# Reshaping an antibody interface on a cupin domain protein

The starting design is an antibody Fv set against an (S)-ureidoglycine aminohydrolase cupin domain-containing protein from unclassified Spirochaetota. All structures and binding outcomes here come from computer prediction, with nothing measured.

Target sequence: MDRISVEKLNRGEREVKGIDTWDIWEKEPSEFDWSYVDEEHCYIIEGLARIETADGTVEIKKGDYVVFPVGLKCKWKVIKRIKKYFRFE

Starting design: VH: EVQLVESGGGLVQPGGSLRLSCVASGFDIGKSETNWVRQAPGKGLEWLSYIRAKRGDTYYADSVKGRFTISRDNAKNSMYLQMNSLRAEDTAVYYCVRYDVTLRSDGSLDMEASWGQGTLVTVSS VL: DIVMTQSPLSLPVTPGEPASISCRSSQSLLSNGYNALDWYLQKPGQSPQLLIYLASNRASGVPDRFSGSGSGTDFTLKISRVEAEDVGVYYCMQDWLPETFGQGTRLEIK

This is the structural model for those sequences.
Amino acid sequence: MDRISVEKLNRGEREVKGIDTWDIWEKEPSEFDWSYVDEEHCYIIEGLARIETADGTVEIKKGDYVVFPVGLKCKWKVIKRIKKYFRFE
Amino acid sequence: EVQLVESGGGLVQPGGSLRLSCVASGFDIGKSETNWVRQAPGKGLEWLSYIRAKRGDTYYADSVKGRFTISRDNAKNSMYLQMNSLRAEDTAVYYCVRYDVTLRSDGSLDMEASWGQGTLVTVSS
Amino acid sequence: DIVMTQSPLSLPVTPGEPASISCRSSQSLLSNGYNALDWYLQKPGQSPQLLIYLASNRASGVPDRFSGSGSGTDFTLKISRVEAEDVGVYYCMQDWLPETFGQGTRLEIK
Repeated sequence: MDRISVEKLNRGEREVKGIDTWDIWEKEPSEFDWSYVDEEHCYIIEGLARIETADGTVEIKKGDYVVFPVGLKCKWKVIKRIKKYFRFE
Repeated sequence: EVQLVESGGGLVQPGGSLRLSCVASGFDIGKSETNWVRQAPGKGLEWLSYIRAKRGDTYYADSVKGRFTISRDNAKNSMYLQMNSLRAEDTAVYYCVRYDVTLRSDGSLDMEASWGQGTLVTVSS
Repeated sequence: DIVMTQSPLSLPVTPGEPASISCRSSQSLLSNGYNALDWYLQKPGQSPQLLIYLASNRASGVPDRFSGSGSGTDFTLKISRVEAEDVGVYYCMQDWLPETFGQGTRLEIK
């Protein structure tokens, strides 16, 4: 089973991926359950969240490039208002 | 030729405001990430803010967040920095910076950086 | 924020001799096979200019006497034979969010 991937992107990687063309999602501090039917790729531009999964908790924050795998079931805990670019594959 | 020209610097009292301009030529400012970086006299470089290509999402260093606002006018091919609540520690030369990244045919990255000449802001009583 | 630490802070060099500048980051800059570390030179009275990007790639127009190496947290800029035009302040920078610079290394001719 694939895990949440958290990486950093240098300026070149951000440009090649075209993250400026991706959709935007924002969320105030809150908690909610989520199940991924498609793989999500996102770049966190503001905020902080903790994602609880069967394999443990992953923290995501400003500057992180995050991939949520297909079939992942998790609880999102938004700690600081989050803003991210995202797309599904 | 890519060029960036800053203007609007000057002498201002603490608590005052200034608006810096950066006029771009040789590229479309609306399709580039452009940045403000400053350098206090005799000191090193400090990144302040950028505005992203296209949609123009903005981001700020903690040192200036809430006091400075970056903006862009695509029709004038220009970027701006509105500086409010100025403090003595904001005294610096302010640069606008554009990064250009191209993907070569062999898959490698070619990166360039273009800096303006800078504009001096002095915050003093 | 990632802290970038350079050494030495001052580097007097005889023309024709090699020079070496160290940059250390407070956390690894290696991700996806890239080291997110750039080198700049600010000559006296000028704006900074890019020398090296992604640890080891020379920017366009940069002489081959400049080279960058290192990975993770430790990086080095080398000048194989210093010329008078190389005088200035050298900065390392990491380009993840937020960008941060080293404090600078002043290279001067003795």

Residues are numbered sequentially along each chain, and binder residues carry the prefix VH or VL.

The Fv covers two neighbouring patches. CDR-H3 and the VL loops surround the target's E7 to E15 stretch, where helical R11 forms salt bridges with VH E33, VL D95 and VL E99. CDR-H2 lies across the target's I19 to I24 segment and its strand residues I45, K83 and Y85.

## Charged contacts across the site

The first mutant combines VH E33Y and VH V101I. Its predicted affinity is far lower than that of the starting design.

VH E33 in CDR-H1 pairs with target R11, while VH V101 in CDR-H3 rests against target G12 and E15. The mutant cannot be placed reliably, so its new contacts are unknown. Tyrosine gives up the negative charge and isoleucine needs more room than valine, and either could be responsible.

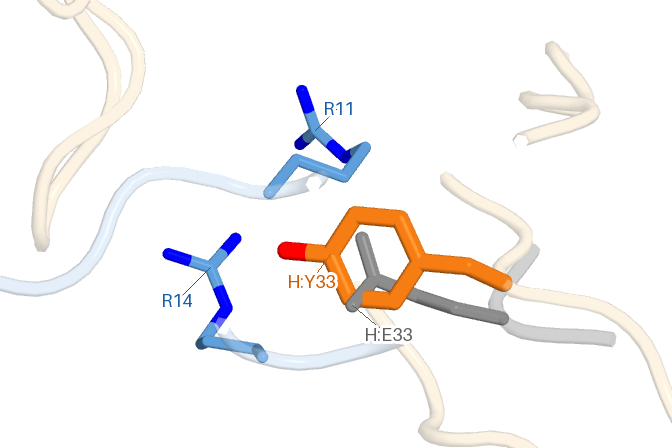
VH E33Y laid onto the earlier pose near target R11 and R14, with the old side chain gray, the new one orange and target residues blue. Each close-up shows one of several predicted models, with close polar atoms joined by dashes; some don't hold up in repeat predictions, and the text doesn't count them.

VH D57R with VL L54W leaves the modelled hold on the target much looser.

VH D57 in CDR-H2 makes a salt bridge with target K83 and a hydrogen bond with Y85. VL L54 in CDR-L2 lies against target N10. No dependable pose emerges, but arginine would set a positive charge beside a lysine, and tryptophan may crowd N10.

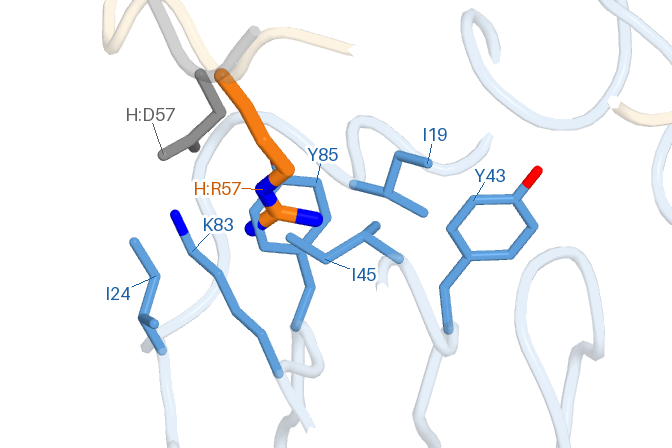
VH D57R laid onto the earlier pose near target I24, K83 and Y85.

Placing VL N32K and VL A36H in CDR-L1 is predicted to strongly disfavor binding.

VL N32 hydrogen-bonds to target E7 and E13, and VL A36 only grazes target N10. Lysine might seem a natural partner for glutamates, yet this mutant's position stays uncertain. Charge matching may not compensate for longer, bulkier side chains in this loop.

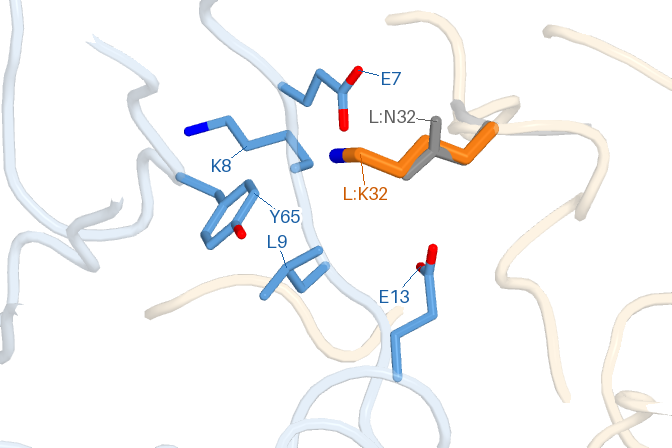
VL N32K laid onto the earlier pose near target E7, K8 and E13.

## The VL loops and their VH neighbours

VH Y59F plus VL S31T: a much worse binder, by prediction.

VH Y59 in CDR-H2 leans on target I45 and hydrogen-bonds to Y85. Phenylalanine touches both but has no hydroxyl for the bond. VL S31 in CDR-L1 hydrogen-bonds to the backbone of target K8, whereas threonine merely brushes E7, K8 and E13. Both edits look conservative, but each loses a polar contact, and a new contact between VL W96 and target L9 apparently cannot make up for them.

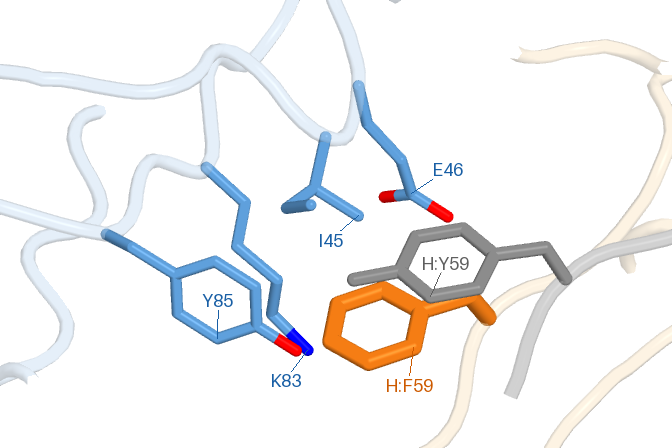
VH Y59F beside target I45, E46, K83 and Y85.

The complex bearing VH M111L and VL L97S is likely looser than with the running best.

VH M111 in CDR-H3 skims target R11 and G12, and leucine skims only R11. VL L97 in CDR-L3 sits against target K62, while the smaller serine makes only glancing contact with Y43 and G63. Thinner packing may explain the decline, although VH Y59 now reaches target K62 and VL E99 pairs with target R14.

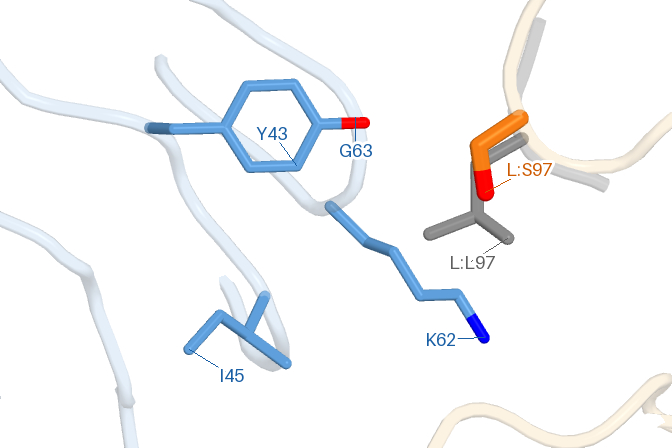
VL L97S near target Y43, I45, K62 and G63.

With VL S31N and VL D95S, computed affinity falls far below that of the running best.

VL D95 in CDR-L3 nestles against target N10 and R11, engaging both the charge and the backbone of R11. Serine retains only the position's backbone hydrogen bond to target R14. VL N31 exchanges the bond to target K8 for one to E7. Contacts also shift in VH, but releasing R11 is a plausible major cost.

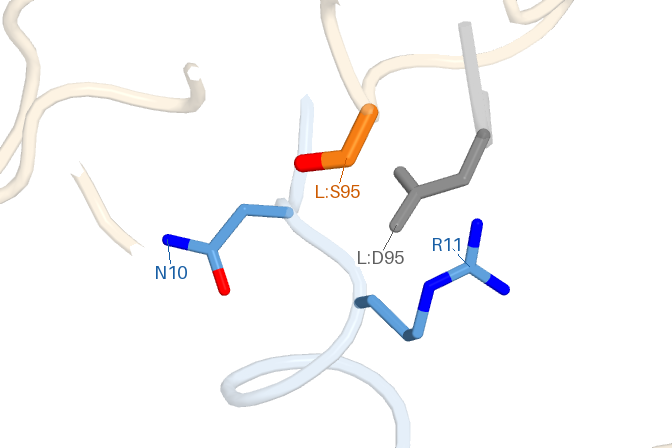
VL D95S beside target N10 and R11.

VL S31H with VL D95Y greatly loosens the predicted hold on the target.

Rings now replace the short side chains that bond to target K8 and R11, and the mutant finds no trustworthy placement. Since both small and large replacements fare badly as pairs, size alone seems insufficient to explain the losses. The original polar bonds probably matter.

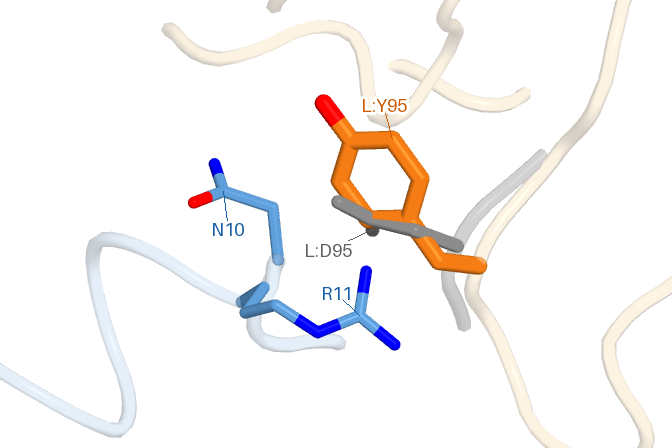
VL D95Y laid onto the earlier pose beside target N10 and R11.

## CDR-H2, CDR-H3 and the target's helices

Introducing VH T58S and VH M111F is predicted to favor binding.

VH T58 in CDR-H2 has no lasting target contact, whereas S58 forms a backbone hydrogen bond with target K83. VH F111 settles against target R11 and G12, which methionine only skimmed. A flat ring suits the exposed surface of a glycine and the long arginine side chain. VH V101 also reaches target R11, and VH Y59 reaches target K62. The edits share the credit, and both are carried forward in the new running best.

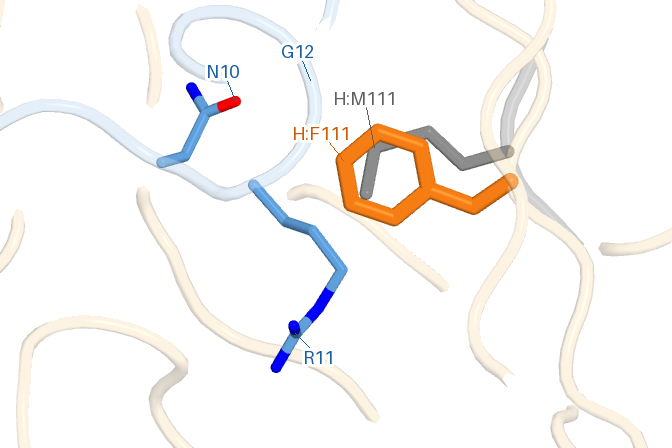
VH M111F beside target N10, R11 and G12.

VH R52S plus VL W96L: a worse binder in the model than this running best.

In the running best, VH R52 in CDR-H2 hydrogen-bonds to the backbone of target I19 and W22 and lies along D20 and Y85. Serine bonds to D20 but cannot span that surface. Neighbouring residues add bonds to D20, while VH R55 loses its salt bridge with target D23. VL L96 in CDR-L3 extends tryptophan's contact with target K8 to L9 and N10, so the rearranged CDR-H2 is the likelier cause.

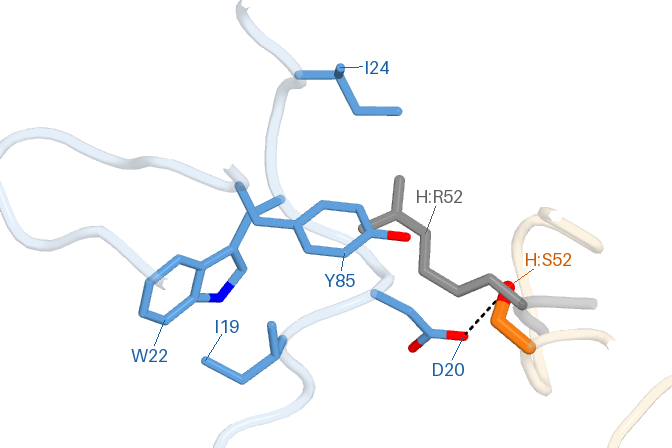
VH R52S near target I19, D20, W22 and Y85.

With VH K54H and VL D95W, the complex is likely far looser than with the running best.

VH K54 in CDR-H2 rests on target T21, and VL D95 fits closely against target N10 and R11. The new contacts cannot be resolved. Tryptophan, like serine and tyrosine, lacks aspartate's compact acidic group, though the histidine may contribute too.

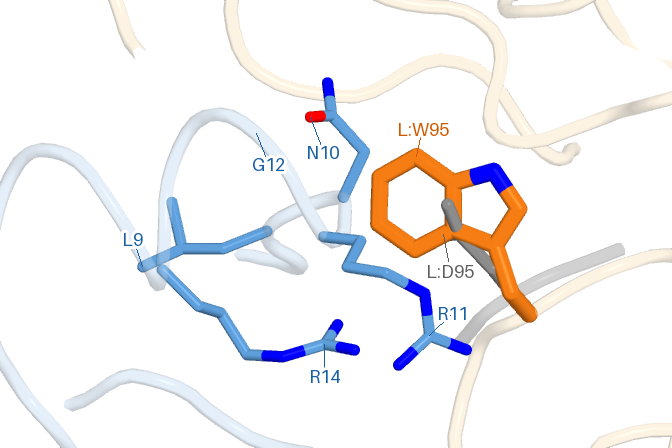
VL D95W laid onto the earlier pose near target N10, R11 and R14.

The mutant with VH R52V and VH V101K has much lower predicted affinity than the running best.

It has no convincing pose. Valine cannot supply arginine's hydrogen bonds to the backbone of target I19 and W22. Lysine would bring a positive charge to where VH V101 meets target R11, G12 and E15, so both edits offer possible explanations.

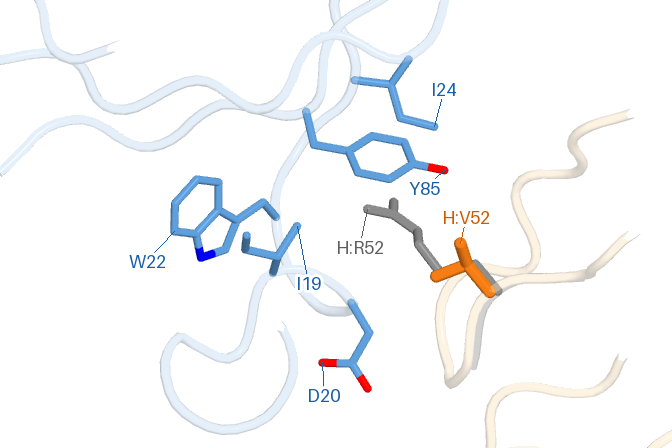
VH R52V laid onto the earlier pose near target I19, D20, W22 and Y85.

## The strand face and the helix beside it

VH Y59D with VH L109F leaves the modelled hold on the target tighter.

VH Y59 by now touches target I45, E46 and K62 and hydrogen-bonds to K62. Aspartate stays against I45 and forms a salt bridge with K62, though it sits near the like-charged E46, and framework VH K65 also comes close to K62. In CDR-H3, VH L109 touches only target G12, while phenylalanine spreads over G12, E13 and V16. The ion pair and broader packing seem together to outweigh the repulsions. Both edits join the running best.

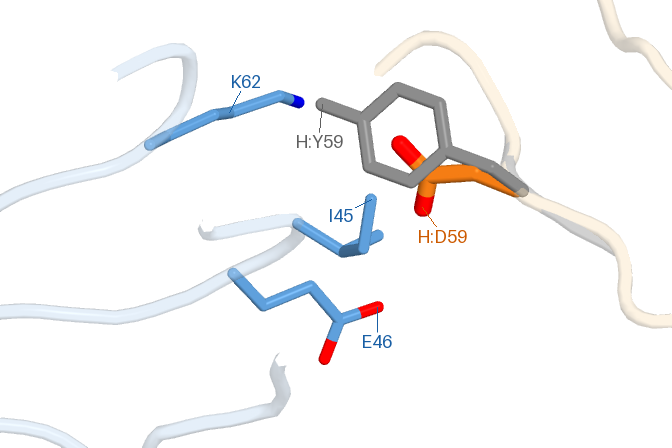
VH Y59D beside target I45, E46 and K62.

VH D57G together with VH F111D strongly disfavors binding in the prediction.

VH G57 has a backbone hydrogen bond to target Y85 but loses the K83 salt bridge and the packing against I24 and Y85. VH D111 abandons the ring's contacts with target R11 and G12 and makes no steady replacement. VH R52 also releases the backbone of target I19 and W22. An acid near an arginine evidently does not guarantee a salt bridge.

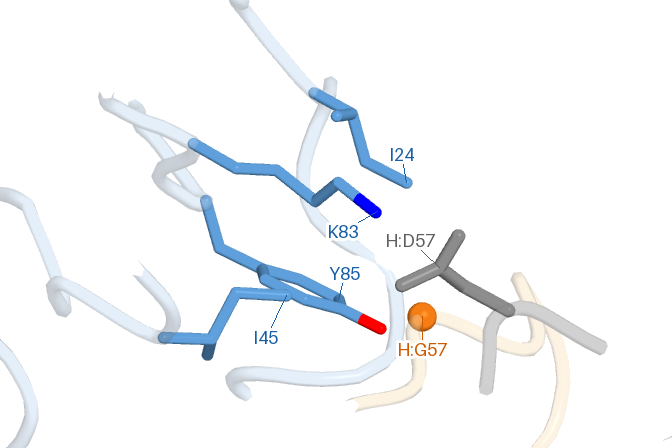
VH D57G near target I24, I45, K83 and Y85.

VH R52F plus VL S31Y: a far worse predicted binder.

VH F52 lies against target D20, I45 and Y85 but cannot hydrogen-bond to the backbone of I19 and W22. VL Y31 covers target E7 and K8 without serine's bond to the K8 backbone. The salt bridge from VH R55 to target D23 also disappears. Aromatic packing seems a poor substitute for these polar contacts.

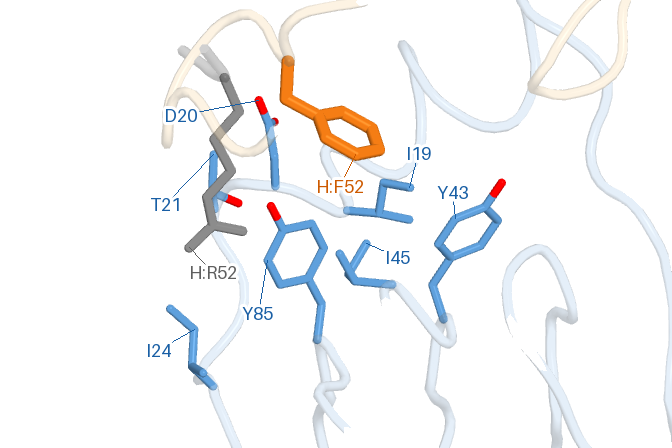
VH R52F near target I19, D20, I45 and Y85.

The complex carrying VH L103I and VH F109E is likely much looser than with the running best.

In CDR-H3, VH L103 touches target V16, and VH F109 covers target G12, E13 and V16. The mutant's placement is unreliable. Glutamate would put a negative charge beside E13 and the nonpolar V16, while isoleucine's different branching may also disturb the fit.

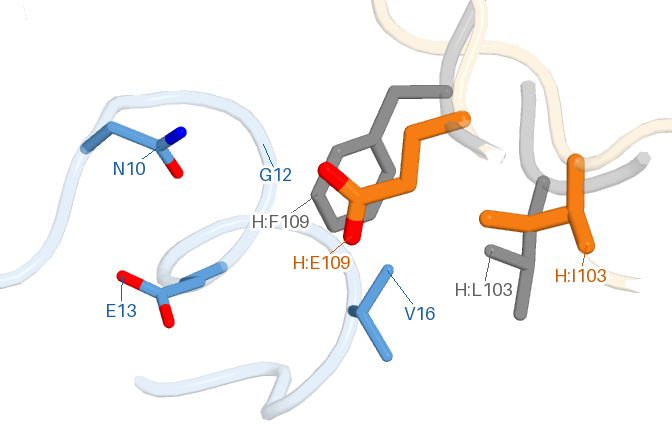
VH F109E and VH L103I laid onto the earlier pose near target G12, E13 and V16.

## What this target wants from a binder

The best design carries VH T58S, Y59D, L109F and M111F, with VL unchanged. It is predicted to bind far better than the start, with a confidently modelled interface.

Final design: VH: EVQLVESGGGLVQPGGSLRLSCVASGFDIGKSETNWVRQAPGKGLEWLSYIRAKRGDSDYADSVKGRFTISRDNAKNSMYLQMNSLRAEDTAVYYCVRYDVTLRSDGSFDFEASWGQGTLVTVSS VL: DIVMTQSPLSLPVTPGEPASISCRSSQSLLSNGYNALDWYLQKPGQSPQLLIYLASNRASGVPDRFSGSGSGTDFTLKISRVEAEDVGVYYCMQDWLPETFGQGTRLEIK

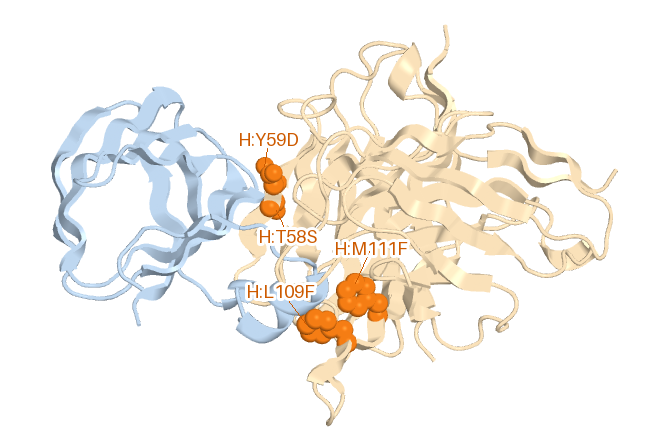
The whole final complex, with the target pale blue, the binder pale orange and side chains that differ from the start as orange spheres.

Every mutant pairs its edits, so the preferences at single positions are inferences. Around the target's R11 helix, the predictions favor acids at VL 95 and VL 99 that pair with R11, valine at VH 101, and phenylalanines at VH 109 and VH 111 covering R11 to E13 and V16. Small polar residues at VL 31 and VL 32 supply hydrogen bonds to target K8, E7 and E13.

On the other patch, they favor arginine at VH 52 reaching the backbone of target I19 and W22. Aspartates at VH 57 and VH 59 meet target K83 and K62, with serine at VH 58 between them.

The predictions argue against removing the acids at VH 33, VH 57 or VL 95, putting charges at the packing positions of CDR-H3, and trading hydrogen bonds to the target's backbone for bulk. Larger rings appear most useful where they extend an existing nonpolar contact and leave the polar network intact.